# Nanobody substitutions against a killer toxin-like crystallin domain

The target is a Streptomyces killer toxin-like beta/gamma crystallin domain-containing protein from Actinomycetes, possibly one domain of a longer chain.

Target sequence: MKRTVKRSVLSALTTLGAAISLTLVTSPQAHAIDMVECGPSDFLTVNWHIEYGGSWSTEKSCFANAGEFDMDVMGTEWLDSISTGNNRVQWWGDGRWQPDTPIGKNTVYTFPNHPGGVALDWIRIL

Starting nanobody (VHH) sequence: QWQLVESGGGLVQAGGSLRLSCTASGFTIRFKFMGWYRQTAGNEREWVAFISPEGRTVYADSVKGRFTISRDNAKNTVYLQMNSLKPEDTAVYYCATRSLSSSRRGAYWGQGTPVTVSS

A model of the two together, with the target as the first chain:
């Protein structure tokens, strides 16, 4: 990390840093989940697959920041496993957010009774 | 604004080849699932090919072995190489993606590029 000036607000904060902090703290956009490059264990890792007709693609996608992410890529999406990293996680499938108690940090969550995966519409980091 | 612009369509004889391009502006395709679709008059759009952010590809049965989707993230562009073209491939070709961010969520389509394959 280096900042550089990337935002001269982090340890000797300026007026802009304070204004940015106030704005960011009040923003619901703190839940702006997005895909990131997979790598370090802190990120949410989702193993899933997508069916198109009689074909499918196996995917691994990584996410950071709190929020809800729409997994719909205009196919049929199946969740195969979740590695939560430094996140608390739910998925939306079959008309509800699950599990009722979010999957905790540093957890690998699998579906041994569903070898074809479970329905996946959204992923959530809390 | 997010835009997708297709190009490369035209008139070609059966057995010929065309390469379609789809260039994105307003966003990077790096983390986007990108697709090609086609449509004939009076019909629903038909999925043709799909490419994941990591470059995995899937094809409709009707184009397997003849069409190749690819991406060039540095040029923010997705391609469809169409070989061994048949009259049945005549359609308007669209590229598409979905916005996955909460502020821009939805499907995004280009304007289309027409392809005519004469017998």
């Amino acid at each position: 990390m280096k900042r550089t000036v990337k935002r001269s607000v982090l340890s000797a904060l300026t007026t802009l840093g304070a204004a940015i902090s106030l704005t960011l703290v009040t923003s619901p956009q703190a839940h702006a989940i997005d895909m990131v490059e997979c790598g370090p264990s802190d990120f949410l890792t989702v193993n899933w697959h997508i069916e198109y007709g009689g074909s499918w693609s196996t995917e691994k996608s990584c996410f950071a920041n709190a929020g809800e992410f729409d997994m719909d890529v205009m196919g049929t999406e199946w969740l195969d496993s979740i590695s939560t990293g430094n996140n608390r996680v739910q998925w939306w499938g079959d008309g509800r957010w699950q599990p009722d108690t979010p999957i905790g940090k540093n957890t690998v969550y699998t579906f041994p009774n569903h070898p074809g995966g479970v329905a996946l519409d959204w992923i959530r980091i809390l | 604004q997010w835009q997708l612009v297709e190009s490369g369509g035209g008139l070609v004889q059966a057995g010929g080849s065309l390469r379609l391009s789809c260039t994105a502006s307003g966003f990077t395709i790096r983390f986007k699932f990108m697709g090609w679709y086609r449509q004939t008059a009076g019909n629903e759009r038909e999925w043709v090919a799909f490419i994941s952010p990591e470059g995995r590809t899937v094809y409709a049965d009707s184009v397997k072995g003849r069409f190749t989707i690819s991406r060039d993230n540095a040029k923010n562009t997705v391609y469809l190489q169409m070989n061994s073209l048949k009259p049945e491939d005549t359609a308007v070709y669209y590229c598409a993606t979905r916005s996955l961010s909460s502020s821009r969520r939805g499907a995004y389509w280009g304007q289309g590029t027409p392809v005519t394959v004469s017998s």

The site on the target spans strands carrying Trp48, Ile50, Tyr52, Ser55 through Glu59, Phe69, Asp70 and Trp122, and loops that include Asp34 through Glu37 and Asp72 through Met74. Numbering is sequential along each chain and follows no antibody scheme.

All structures and binding effects here are computed, with no experimental measurements. Each step is compared with the parent sequence, the best design up to that point.

## CDR1 and CDR2 at the strands and the Glu37 loop

Step 1 changes binder Phe33 to Asp, Phe50 to Tyr and Tyr59 to Phe. Phe33 rests against target Trp48, Ile50, Glu59 and Val73, Phe50 meets target Ile50 and Tyr52, and Tyr59 grazes target Ser55. Predicted binding is reduced, and the parent stays. The variant has no reliable modelled pose. A charge in the largely nonpolar patch around position 33 is a plausible cause, but the three effects cannot be separated.

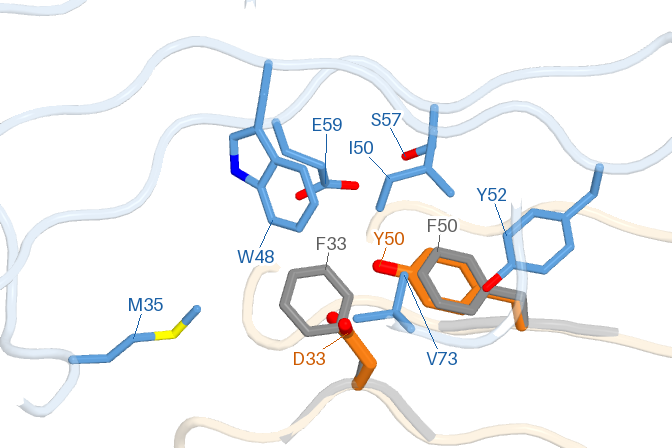
Phe33 to Asp and Phe50 to Tyr are overlaid on the parent pose, with old side chains gray, new ones orange, and target residues, including Trp48, Ile50, Tyr52 and Glu59, blue. Only one of the repeated predictions is pictured each time, with dashes for its possible hydrogen bonds; some don't hold up in repeat predictions, and the text doesn't count them.

Step 2 changes only binder Phe33 to Leu, at the same contact with target Trp48, Ile50, Glu59 and Val73. This is predicted to be deleterious and is dropped. The binder cannot be placed with confidence. Leucine is also nonpolar, so the patch probably needs the size or flat face of the ring.

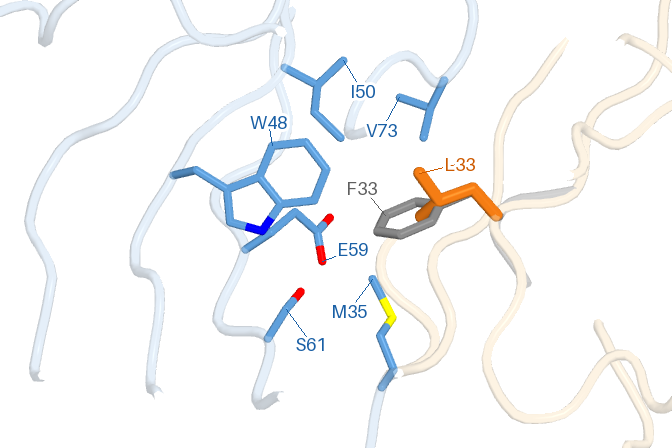
Phe33 to Leu is laid onto the parent pose near target Trp48, Ile50, Glu59 and Val73.

Step 3 takes binder Val58 to His in CDR2, where valine lies against target Ser57. Predicted affinity decreases, so valine stays. No dependable pose emerges; the larger, more polar ring may fit poorly against this strand.

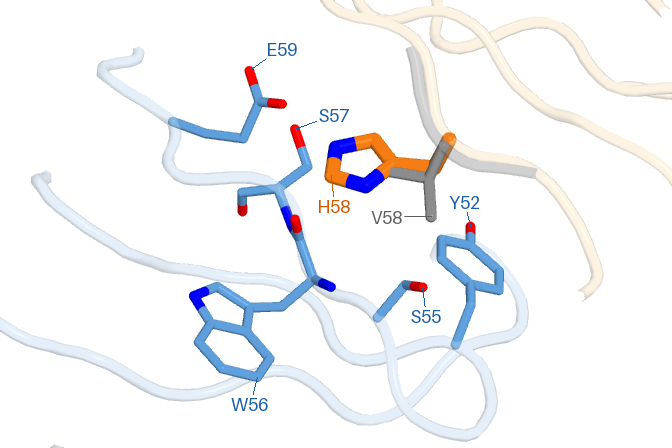
Val58 to His is overlaid on the parent pose beside target Tyr52, Ser55, Trp56 and Ser57.

Step 4 changes binder Val58 to Gly, removing the side chain that touches target Ser57. The result is a predicted loss, and the parent stands. The binding geometry is uncertain, but glycine presumably gives up packing and may loosen the binder's backbone.

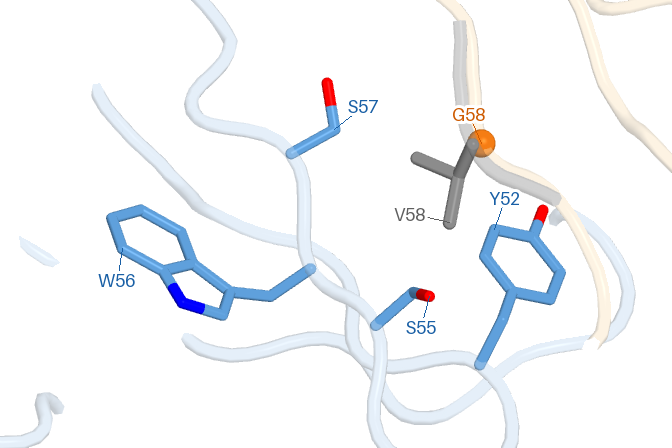
Val58 to Gly is shown with target Tyr52, Ser55, Trp56 and Ser57.

Step 5 changes binder Phe31 to Tyr in CDR1, where the ring covers target Met35, Val36 and Glu37. By the model, this variant is less likely to bind, and it is set aside. Its contacts cannot be assigned reliably. The added hydroxyl may crowd the loop or lose water without finding a hydrogen-bond partner.

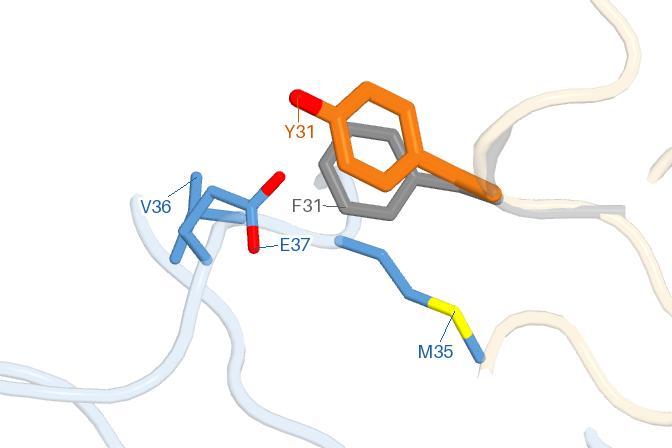
Phe31 to Tyr is superimposed on the parent pose at target Met35, Val36 and Glu37.

Step 6 takes binder Val58 to Ser, again at the contact with target Ser57. Predicted binding is reduced, and valine remains. This complex is also unresolved. Taken together, histidine, glycine and serine suggest that the position suits a compact, nonpolar side chain.

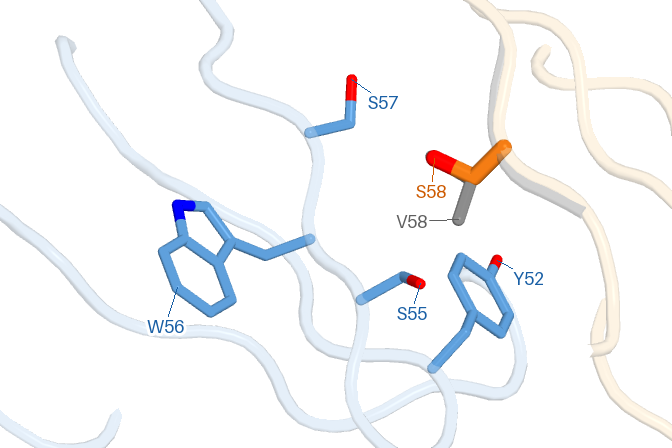
Val58 to Ser is laid onto the parent pose beside target Tyr52, Ser55, Trp56 and Ser57.

Step 7 changes binder Arg30 to Ser in CDR1. The arginine forms a salt bridge with target Glu37. Predicted affinity decreases, and the substitution is dropped. There is no trustworthy pose to inspect, though loss of the charge pair is the likely cost.

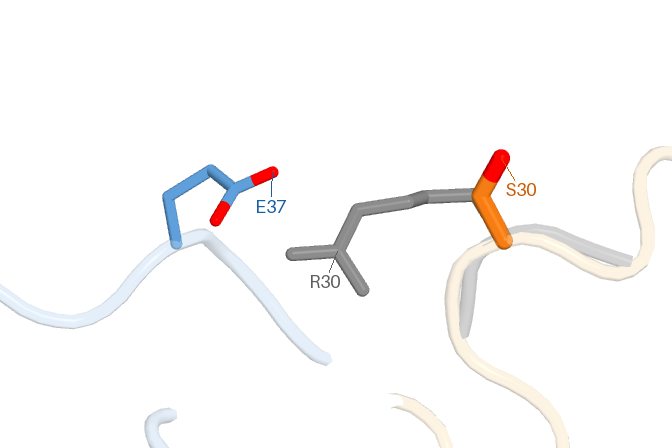
Arg30 to Ser is overlaid on the parent pose opposite target Glu37.

Step 8 changes binder Arg30 to Gln at the same salt bridge with target Glu37. It is predicted to be deleterious, leaving the starting design as the parent sequence. Placement is again uncertain. Glutamine is longer than serine and can donate hydrogen bonds, so the two results point toward a need for positive charge.

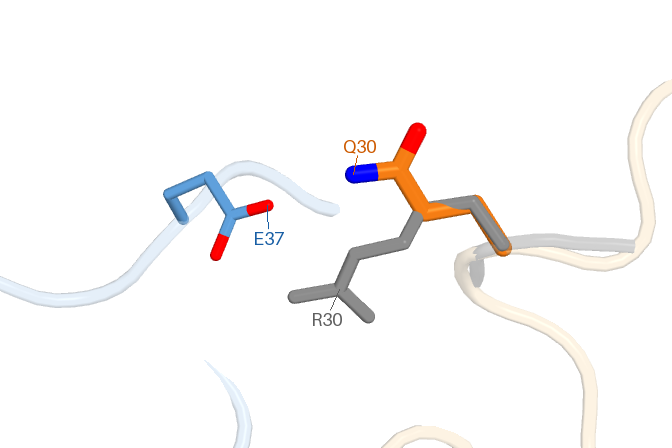
Arg30 to Gln is laid onto the parent pose next to target Glu37.

## Packing at target Phe69 and Tyr52

Step 9 changes binder Leu100 to Phe in CDR3, where leucine sits against target Phe69 and Asp70. The result is a predicted gain, and Phe100 joins the parent sequence. The ring touches the same residues, probably offering a broader, aromatic surface to target Phe69.

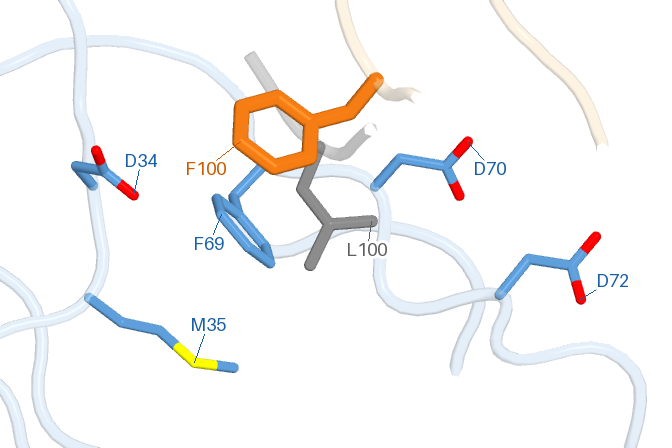
Leu100 to Phe is shown among target Asp34, Met35, Phe69, Asp70 and Asp72.

Step 10 takes binder Phe50 to Met in CDR2. In the current parent, the ring contacts target Ile50, Tyr52 and Val73. Predicted affinity increases, and Met50 is carried forward. Methionine keeps only the contact with target Tyr52, so the contacts do not explain the gain. A flexible chain might let neighbouring residues settle more comfortably.

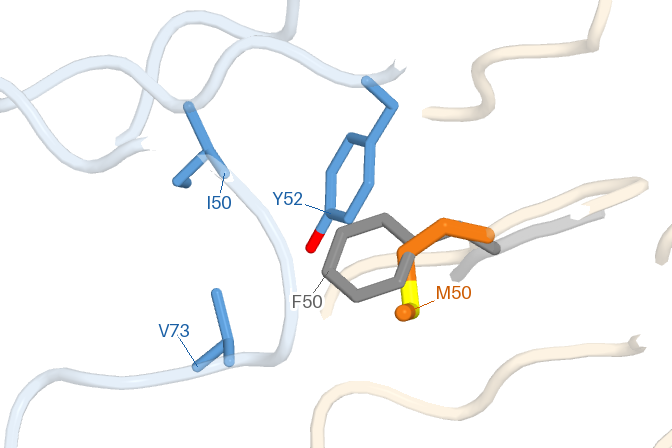
Phe50 to Met is shown with target Ile50, Tyr52 and Val73.

## The Trp48 patch and surrounding contacts

Step 11 changes binder Phe33 to Asp by itself, with the parent's ring still against target Trp48, Ile50, Glu59 and Val73. The predicted loss is large, and Phe33 stays. No reliable complex is obtained. Aspartate removes the aromatic surface, as leucine does, and probably adds the cost of burying a negative charge near target Glu59.

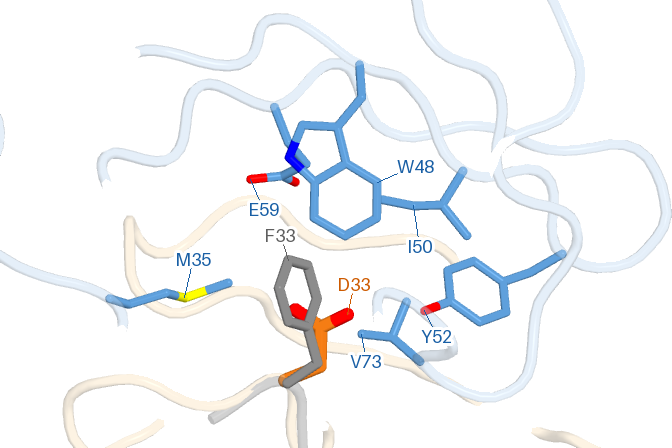
Phe33 to Asp is overlaid on the parent pose among target Trp48, Ile50, Glu59 and Val73.

Step 12 combines binder Tyr59 to Gln, Arg98 to Met and Ala107 to Thr. The Tyr59 backbone hydrogen-bonds to target Ser55, and Ala107 brushes target Met74. Arg98, in CDR3, forms salt bridges with target Asp70 and Asp72, hydrogen-bonds to the Asp72 backbone, and lies along Asp72 and Met74. Predicted binding is sharply reduced, and the set is discarded. The pose is uncertain. Losing the salt bridges is a likely contributor, although no substitution is isolated here.

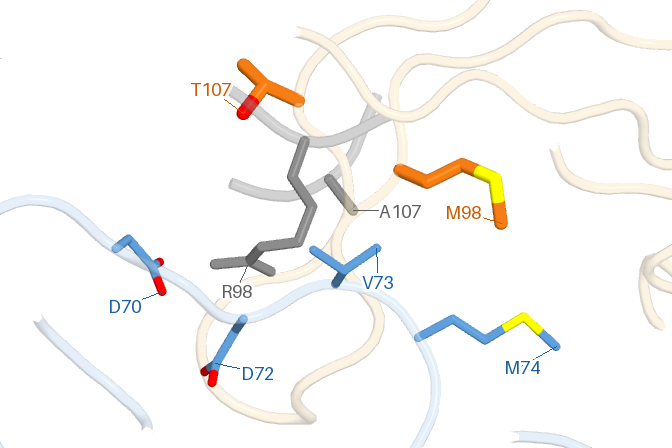
Arg98 to Met and Ala107 to Thr are shown with target Asp70, Asp72, Val73 and Met74.

Step 13 combines binder Phe31 to Leu, Ser52 to Thr and Val58 to Phe. Phe31 covers target Met35 through Glu37, Ser52 hydrogen-bonds to target Glu59, and Val58 now touches target Tyr52, Ser55 and Ser57. The model finds this variant much less likely to bind, so the parent is retained. New contacts cannot be read with confidence. Less surface at position 31 and more bulk at 52 or 58 could each contribute.

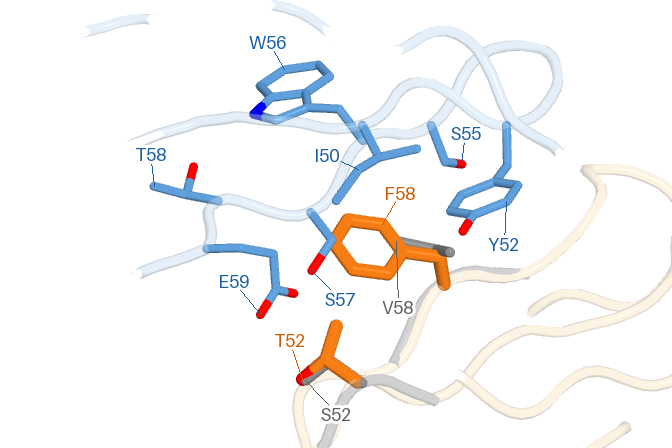
Val58 to Phe and Ser52 to Thr are laid onto the parent pose near target Tyr52, Ser55, Ser57 and Glu59.

## CDR3 at target Asp70, Asp72 and Trp122

Step 14 changes binder Phe100 to Lys. In this parent, the ring meets target Phe69, Asp70 and Val73. Predicted affinity decreases, and phenylalanine stays. Lysine touches only target Phe69 and makes no salt bridge with the nearby aspartates. Alongside the leucine comparison, this suggests that aromatic packing matters more here than charge.

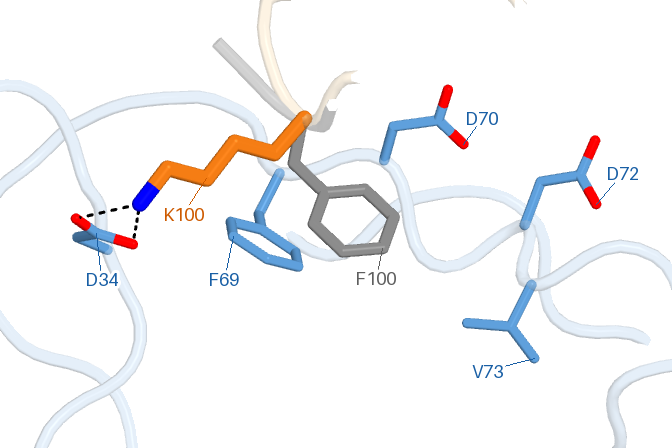
Phe100 to Lys is shown among target Asp34, Phe69, Asp70, Asp72 and Val73.

Step 15 takes binder Arg98 to Lys. Arginine pairs with target Asp70 and Asp72, bonds to the Asp72 backbone and touches Met74. The substitution is predicted to be deleterious and is not kept. Lysine preserves the salt bridges and packing against Asp72, but loses the backbone hydrogen bond and the Met74 contact. Charge alone seems insufficient, perhaps because arginine's broad guanidinium group reaches more partners at once.

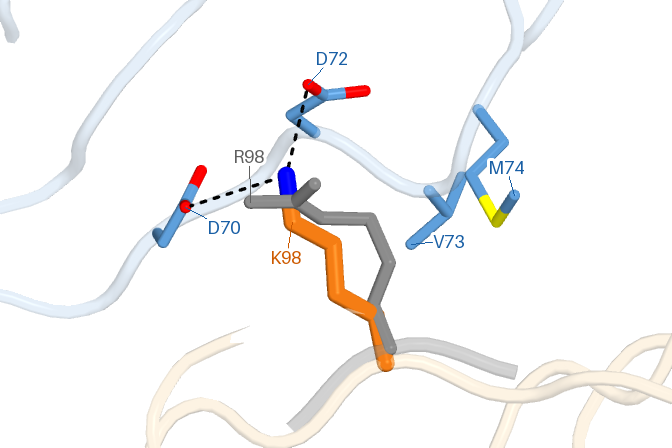
Arg98 to Lys is shown beside target Asp70, Asp72, Val73 and Met74.

Step 16 combines binder Ser99 to Gly, Arg105 to Lys and Ala107 to Thr. Ser99 has no consistent target partner, Arg105 rests against target Asp70 and Trp122, and Ala107 grazes target Met74. Predicted binding is greatly improved, and all three enter the parent sequence.

Gly99 also lacks a consistent partner, Lys105 keeps only the Trp122 contact, and Thr107 just reaches Met74. Binder Phe100 trades its contact with target Asp70 for one with Asp34. These small shifts do not account for so large a gain. Glycine may let CDR3 adopt a more favorable shape, but the credit belongs to the combination.

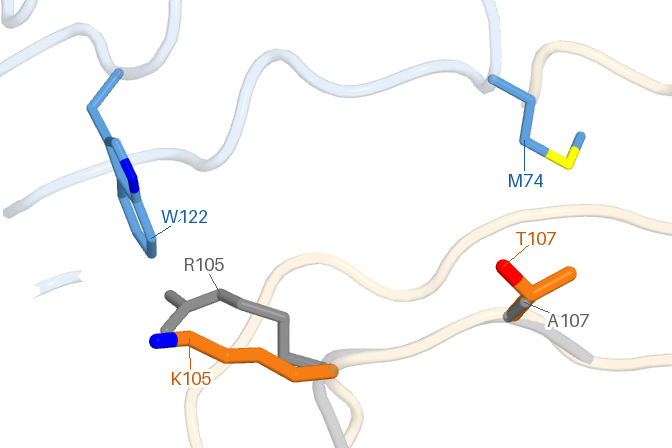
Arg105 to Lys and Ala107 to Thr are shown near target Met74 and Trp122, with the old binder laid onto the new pose.

Step 17 changes binder Arg98 to Tyr. Arginine holds its salt bridges to target Asp70 and Asp72 and its backbone hydrogen bond, and lies along Asp72, Val73 and Met74. Predicted affinity decreases steeply, so Arg98 remains. Tyrosine touches target Val73 and Met74 but makes none of those polar interactions. Elsewhere, binder Val58, Ala96 and Phe100 lose contact with target Ser55, Met74 and Asp34, respectively, while binder Ser102 gains a backbone-to-backbone hydrogen bond with target Glu68. Arginine therefore appears to help position the wider interface.

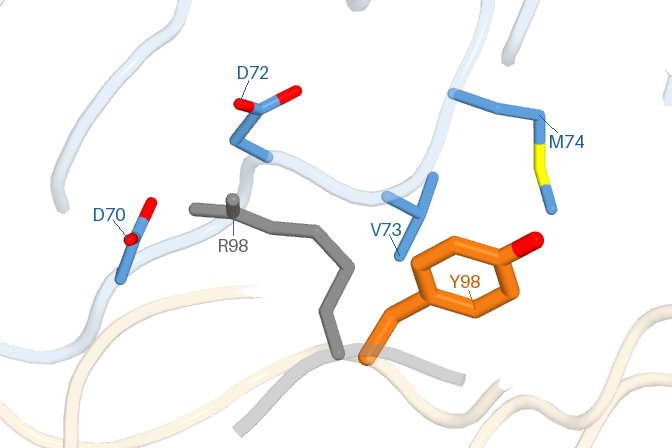
Arg98 to Tyr is shown with target Asp70, Asp72, Val73 and Met74.

## The whole interface

The best design comes from step 16 and carries Phe50 to Met, Ser99 to Gly, Leu100 to Phe, Arg105 to Lys and Ala107 to Thr. Its predicted binding is far better than that of the starting design, and its interface is modelled with confidence.

Final sequence: QWQLVESGGGLVQAGGSLRLSCTASGFTIRFKFMGWYRQTAGNEREWVAMISPEGRTVYADSVKGRFTISRDNAKNTVYLQMNSLKPEDTAVYYCATRGFSSSRKGTYWGQGTPVTVSS

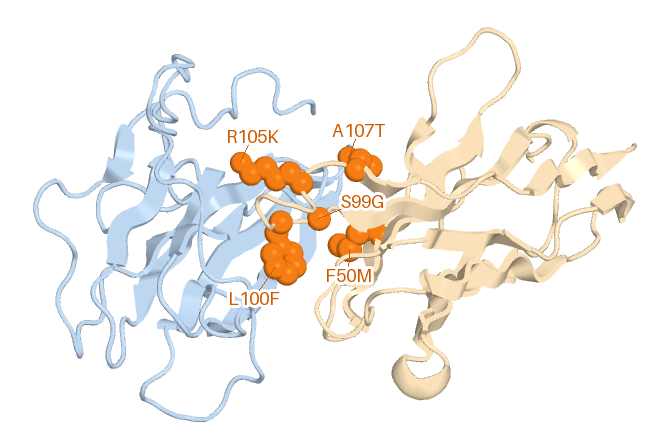
The final complex shows the target in pale blue and the binder in pale orange, with side chains that differ from the start as orange spheres.

The predictions favor a binder that pairs nonpolar packing with well-placed positive charges. Phenylalanine suits binder position 31 over target Met35 through Glu37, position 33 against target Trp48, Ile50 and Val73, and position 100 beside target Phe69. Arginine is favored at binder position 30, opposite target Glu37, and at 98, opposite target Asp70 and Asp72. Near target Tyr52, the preferred binder residues are a compact Val58 and a flexible Met50. Binder Gly99, Lys105 and Thr107 are supported only as a set. Binder Tyr37 and Trp47 add packing, and Ser52 and Arg56 add hydrogen bonds, but their individual importance is untested.

The predictions argue against aspartate or leucine at binder position 33, an added hydroxyl at 31, neutral polar residues at 30, glycine or polar residues at 58, and lysine at 100. They also disfavor replacing Arg98, even with a residue of the same charge.